# Substitutions in a minibinder against a bacterial anti-sigma factor antagonist

Target (possibly one domain of the protein): MLFASLVQKVMNPNPMKVHVDKDTVVVTGVTELVAANSFAFRDQVRATMSDSQRHIEIDLSGIHFIDSSGLGALIGLHKTTRGRNGLVRLLNPTPQVEQILQLTRTSRLFEVVKRAATSLPPA

Starting binder: SEQEIIEYSIDKLVKYAKAGNNQLALLFAEVIYDLDADKAREVFKAVEEYLKKNPPLYQLLYDVLN

All structures and effects here were computed, by comparing predicted interfaces, and none was measured.

## Step 1: E4D + F28R

The likely effect of E4D + F28R was much weaker binding. In the binder's second helix, F28 had rested against target L103 and T104. Arginine kept L103 and hydrogen-bonded to its backbone, but lost T104. In the first helix, D4 gave up a faint contact with target R108. Placing a charge beside a leucine may have been costly, though neither substitution was tested alone.

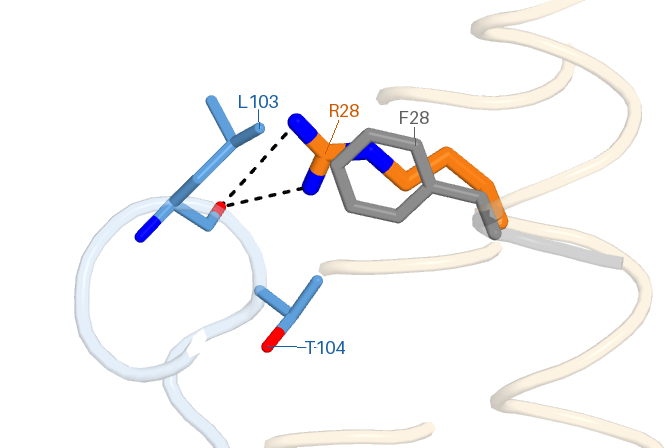
F28R beside target L103 and T104, with the old side chain gray, the new one orange and target residues blue. Dashes in these pictures mark polar contacts in a single prediction; the description keeps to bonds found in a majority of the models.

## Step 2: Y8H + L27H

Y8H + L27H seemed highly unfavorable to predicted binding. Binder H8 kept the tyrosine's hydrogen bond to the target's L103 backbone and added one to R105. H27 stayed on target S68 and reached D67 and I100. However, both positions lost target T104, and binder I5 lost T106. The new polar contacts apparently could not replace that packing.

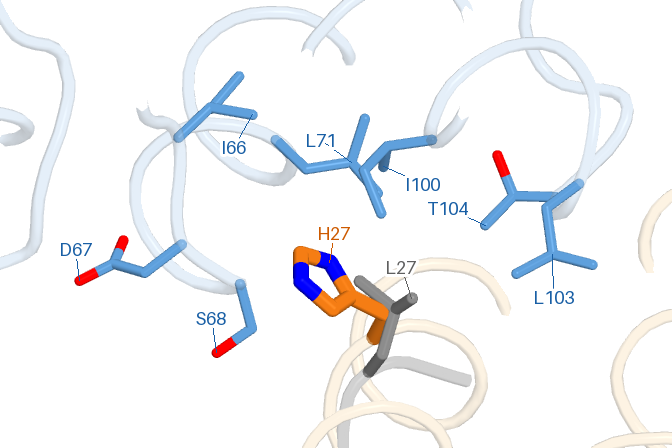
L27H near target D67, S68, I100 and T104.

## Step 3: Y8Q + V31L + L35W

For Y8Q + V31L + L35W, the computed verdict was a large loss. The model could not place the binder reliably, leaving no new contacts to read. Binder V31 had nestled against target I75, T104 and T106, with L35 also on I75. Enlarging both may have crowded that patch, while glutamine removed the ring at position 8.

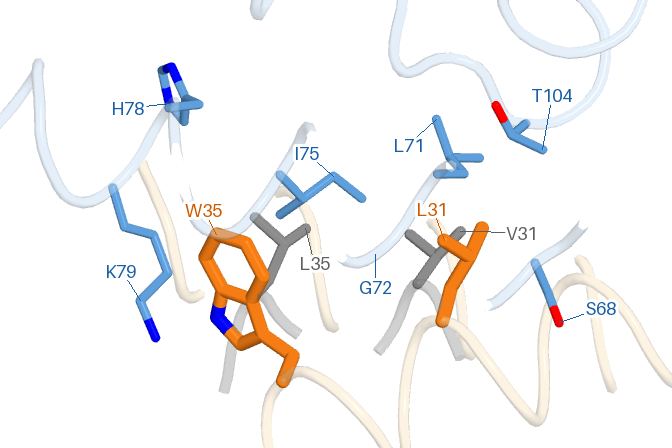
V31L + L35W around target I75, K79 and T104.

## Step 4: E4R + E30L + V31P

The E4R + E30L + V31P form was predicted to grip the target far less tightly, and its placement was uncertain. Proline probably disrupted the binder's second helix where it met target I75. R4 also brought a positive charge near target R108, and L30 put a nonpolar group by target S68.

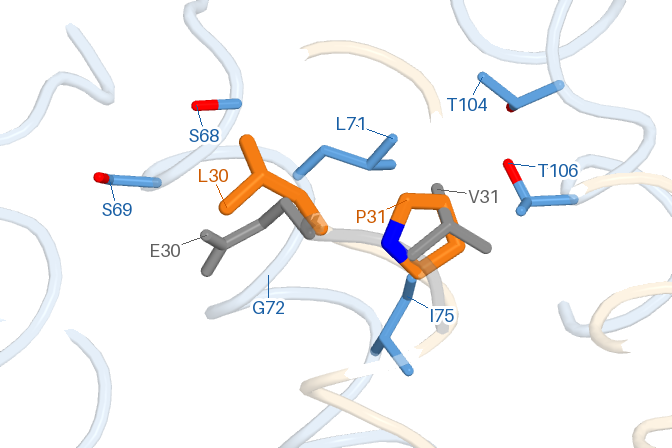
E30L + V31P near target S68, I75 and T104, with the variant overlaid on the earlier design's pose.

## Step 5: L26F + E30R

Introducing L26F + E30R raised predicted binding, and both were carried forward. Binder position 26 only grazed target S68 with either side chain. R30 kept the glutamate's packing on S68 and added a hydrogen bond to target S69. A long hydrogen-bond donor suits serine hydroxyls, making R30 the more plausible contributor, although the pair was never separated.

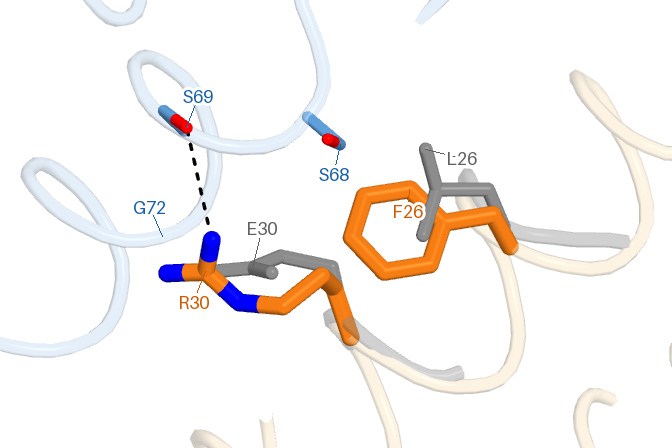
L26F + E30R beside target S68, S69 and G72.

## Step 6: R30Y + D34G

The expected effect of R30Y + D34G was weaker binding. Binder Y30 lay against target S68 and S69 without the arginine's hydrogen bond. D34 had packed on target G72 and I75 and made a backbone hydrogen bond with K79, whereas glycine merely brushed I75 and K79. Glycine offers no side chain to pack and tends to loosen helices, which may have contributed.

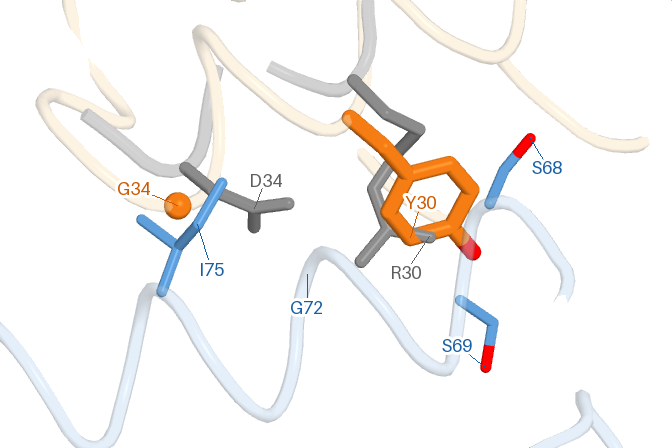
R30Y + D34G facing target S68, S69, G72 and I75.

## Step 7: D34S + L65V

Placed in the best design so far, D34S + L65V appeared favorable to predicted binding, and both were kept. Binder S34 lost target G72 but retained I75 and the backbone hydrogen bond with K79. Position 65, in the fourth helix, had no lasting target contact either way. The contacts do not explain the gain, though removing a charge beside nonpolar I75 may have helped.

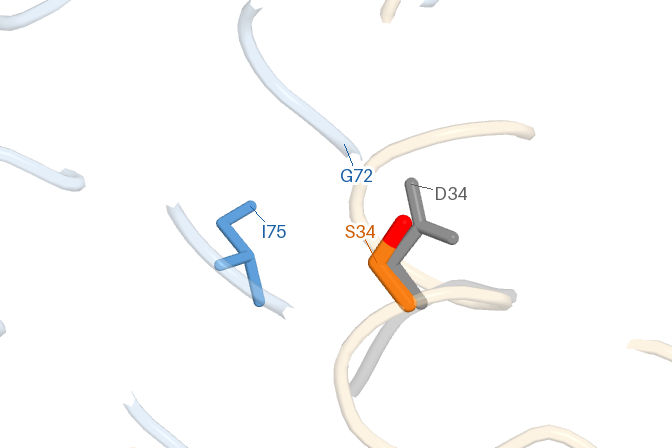
D34S next to target G72 and I75.

## Step 8: L24F + L35E

L24F + L35E came back as a large predicted loss. Binder F24 made fuller contact with target L103 than leucine had, and E35 kept both I75 and the backbone hydrogen bond with K79. Binder I5 slipped off target R105. The contacts changed little for such a drop, but a carboxylate against I75 would be a poor replacement for leucine.

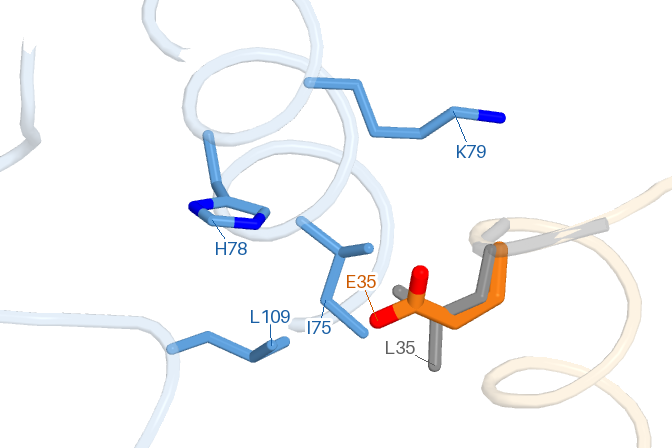
L35E among target I75, H78, K79 and L109.

## Step 9: E2D + Y8H + L35F

The E2D + Y8H + L35F form held the target much less tightly in the model. Binder E2 had hydrogen-bonded to target H78 and both packed and formed a salt bridge with R82. The shorter aspartate kept only the salt bridge. H8 again hydrogen-bonded to target R105 while losing T104. F35 added target L109, evidently without making up the difference.

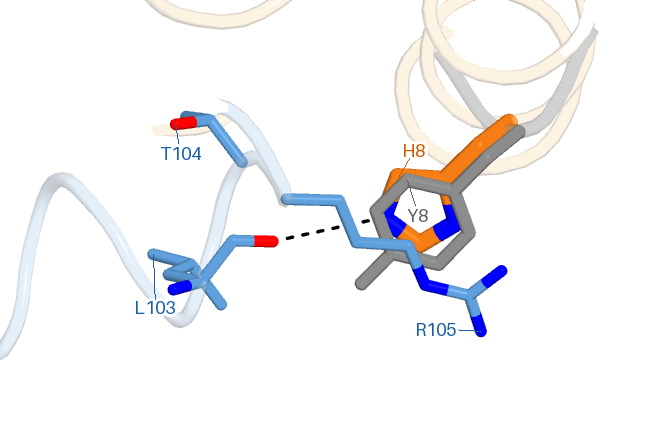
Y8H against target L103, T104 and R105.

## Step 10: V14I + F26K + L51V

Introducing V14I + F26K + L51V improved predicted binding, and all three were retained. Binder positions 14 and 51, in the first and third helices, stayed clear of the target, and K26 only skimmed target S68. Binder R30 gained packing on target G72. The benefit may have been indirect, perhaps from a small adjustment of the helical bundle.

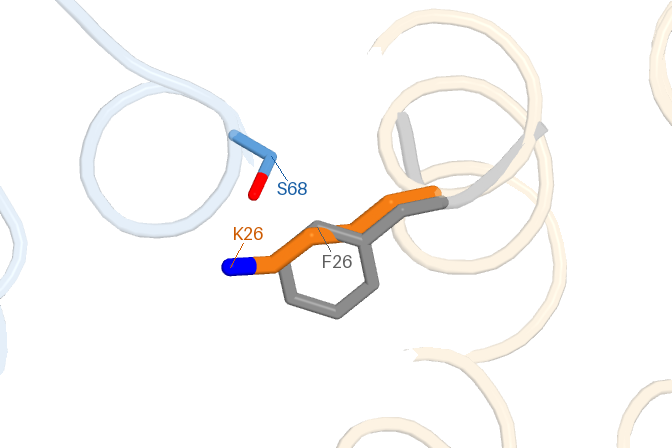
F26K near target S68.

## Step 11: E2Q + L27S + R30F

The likely result of E2Q + L27S + R30F was far weaker binding, with no dependable model of the complex. Glutamine could not form binder E2's salt bridge with target R82, serine offered less than L27 to pack on target S68 and T104, and phenylalanine replaced the flexible R30 over target S68 and G72. Any of these could have mattered.

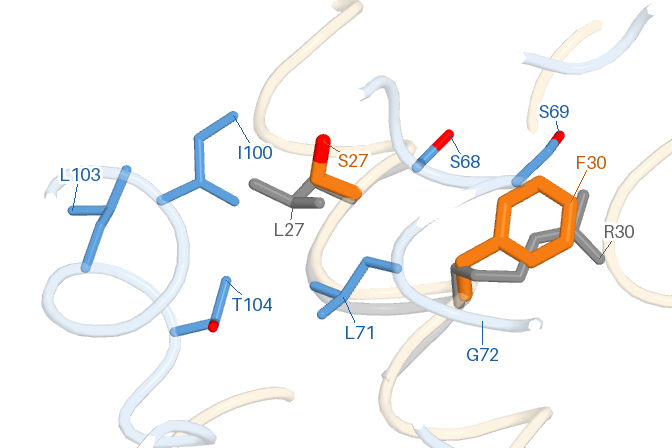
L27S + R30F near target S68, G72 and T104.

## Step 12: Y8E + V31F + L35H

Y8E + V31F + L35H looked strongly unfavorable to predicted binding, and the binder's position was unresolved. As in step 3, the ring at binder position 8 was removed while position 31 grew. Phenylalanine may have been too bulky between target I75, T104 and T106, and histidine was a more polar partner for I75 than L35.

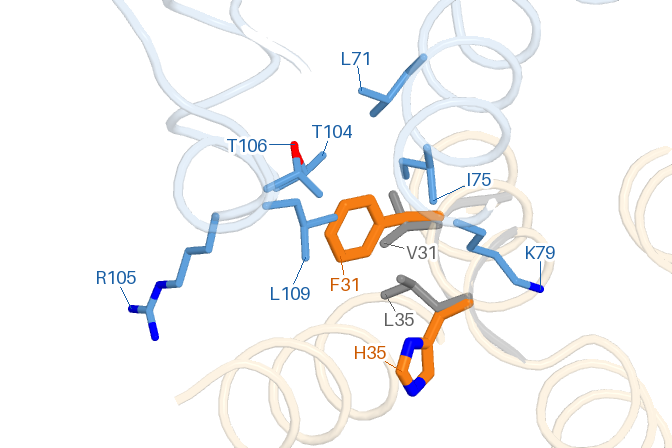
V31F + L35H near target I75, T104 and T106, with the variant overlaid on the earlier design's pose.

## Step 13: E2S + F28H

For E2S + F28H, the computed verdict was roughly neutral, and the pair was not kept. Binder S2 held just a hydrogen bond to target R82, and H28 kept T104 but lost L103. Binder L27 gained target I100, while I5 lost R105 and Y8 lost its bond to the L103 backbone. These contacts do not explain the tolerance, but it suggests that neither E2 nor F28 was indispensable.

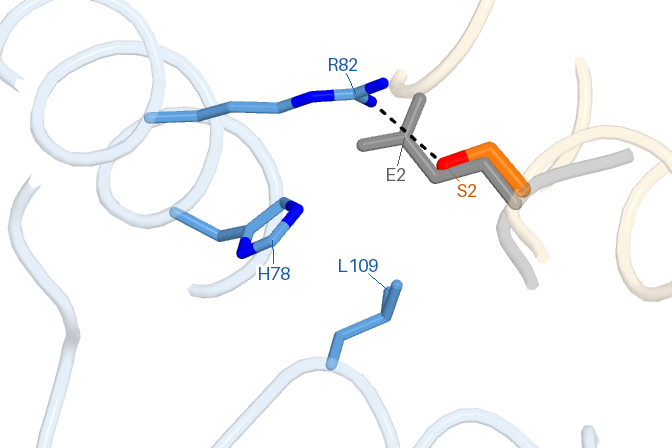
E2S beside target H78, R82 and L109.

## Step 14: E4Q + V31L

The E4Q + V31L form was predicted to grip the target less tightly. By now binder E4 formed a salt bridge with target R108, which neutral glutamine reduced to a glancing contact. L31 touched the same target residues as valine, but binder R30 lost target G72. The missing charge, the extra bulk or both could have been responsible.

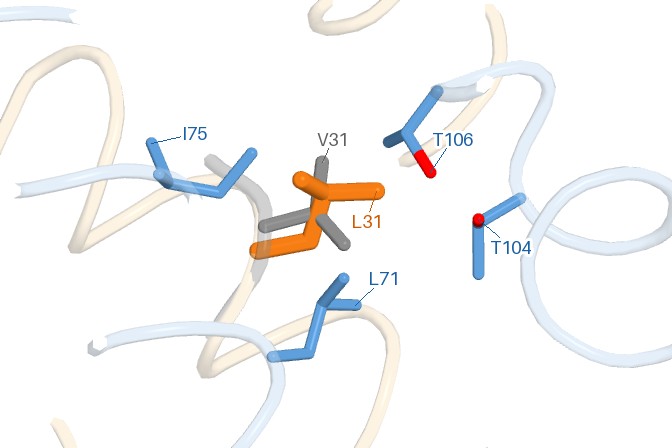
V31L among target L71, I75, T104 and T106.

## Step 15: E2I + F28M

Introducing E2I + F28M lowered predicted binding. Binder I2 only brushed target H78, R82 and L109. M28 kept target T104 but lost L103, and binder I5 lost R105. Similar losses around positions 28 and 5 were tolerated in step 13, which hints that the missing polar link to R82 mattered here.

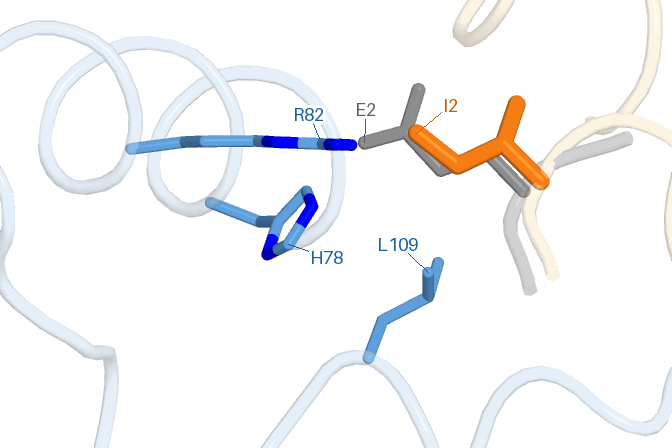
E2I beside target H78, R82 and L109.

## Step 16: I5W + F28D + R30N

The expected effect of I5W + F28D + R30N was much weaker binding, and no trustworthy pose emerged. Binder I5 had fitted against target R105, T106 and L109, where tryptophan may have been too large. Aspartate put a charge where F28 had met target L103, and asparagine lacked R30's reach.

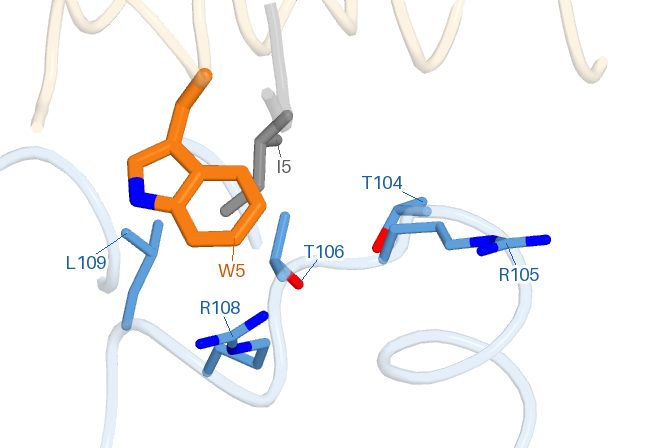
I5W near target R105, T106 and L109.

## Step 17: I5D + Y8D + F28Y

In the best design so far, I5D + Y8D + F28Y seemed very unfavorable to predicted binding, again without a reliable placement. Target R105 and R108 might look inviting for aspartates, but binder I5 and Y8 had supplied broad packing around target T104 to L109. Short, charged side chains probably could not replace it. The effect of Y28's added hydroxyl could not be separated.

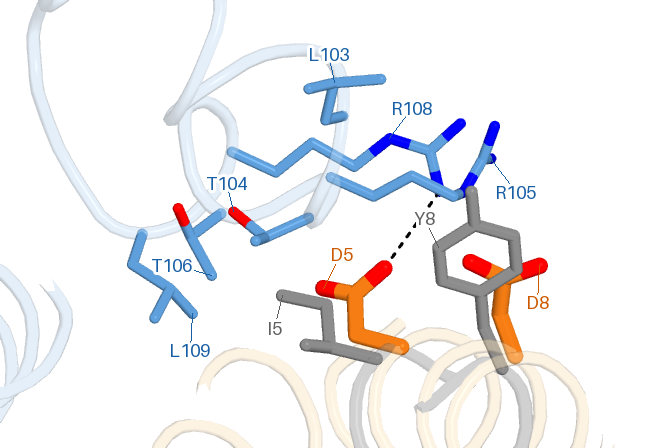
I5D + Y8D along target L103, T104, R105, T106, R108 and L109.

## Step 18: K26L + R30W + V47L

K26L + R30W + V47L registered as a predicted loss. Binder W30 packed on target S68 and S69 in place of S68 and G72, while L26 stayed peripheral and L47 stayed off the target. Binder S34 gained target G72 but lost its bond with K79, and E2 lost packing on target R82. The bulky ring may have shifted the binder.

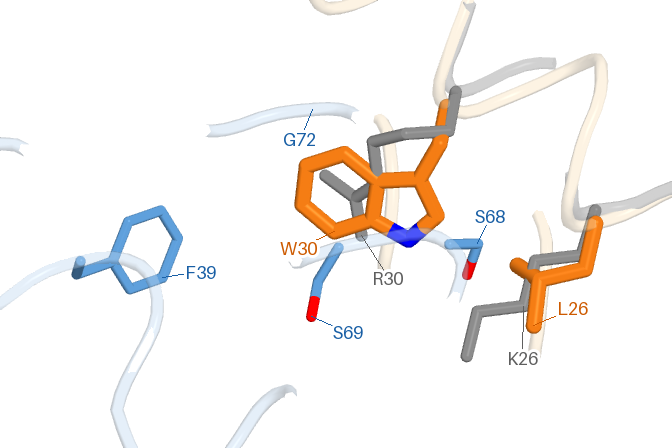
K26L + R30W near target S68, S69 and G72.

## Step 19: E4D + L24I + V31I

The E4D + L24I + V31I form bound less tightly in the model. Binder I31 kept valine's contacts and added target L71. However, D4 lost the salt bridge with target R108, presumably being too short, and I24 lost a marginal contact with target L103. As in step 14, the loss could not be assigned to position 4 or 31 alone.

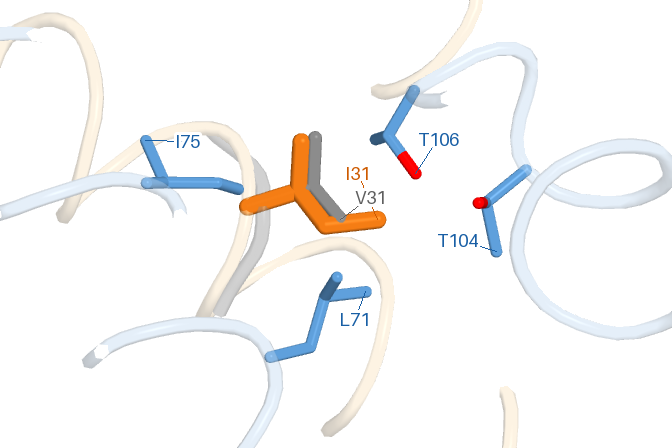
V31I among target L71, I75, T104 and T106.

## The resulting design

The best design overall came from step 10. It carried V14I + L26K + E30R + D34S + L51V + L65V relative to the start and was predicted to bind far better, with a confidently modelled interface.

Final binder: SEQEIIEYSIDKLIKYAKAGNNQLAKLFARVIYSLDADKAREVFKAVEEYVKKNPPLYQLLYDVVN

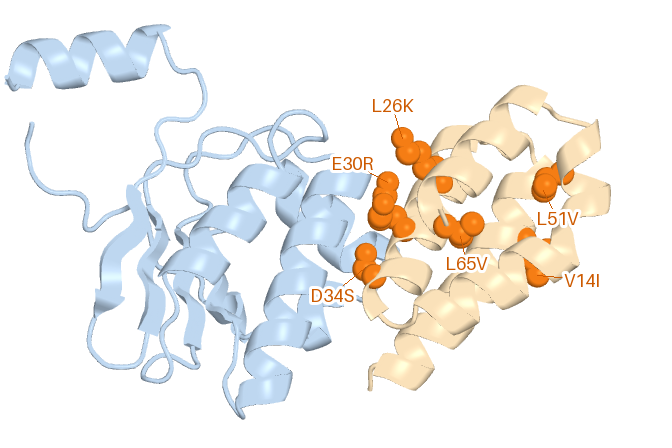
The final complex, with the target pale blue, the binder pale orange and side chains that differ from the start as orange spheres.

## What this target wants from a binder

The predictions favored a largely nonpolar center. Binder V31 and L35 covered target I75, while Y8, L27, F28 and V31 converged on target T104, and I5 lay against target R105, T106 and L109. The preferred choices were compact valine at 31, aliphatic side chains at 5, 27 and 35, and tyrosine at 8. Phenylalanine suited 28, although histidine was tolerated in one pairing.

At the edges, the predictions favored polar side chains: glutamate at binder position 4 to reach target R108, glutamate or possibly serine at 2 for target R82, arginine at 30 over target S68 and G72, and serine at 34 beside target I75.

Designs fared worse in the model with charges at 5, 8, 28 or 35, larger residues or proline at 31, aromatic rings at 30, or glycine at 34. Because substitutions always came in groups, these preferences remain inferences.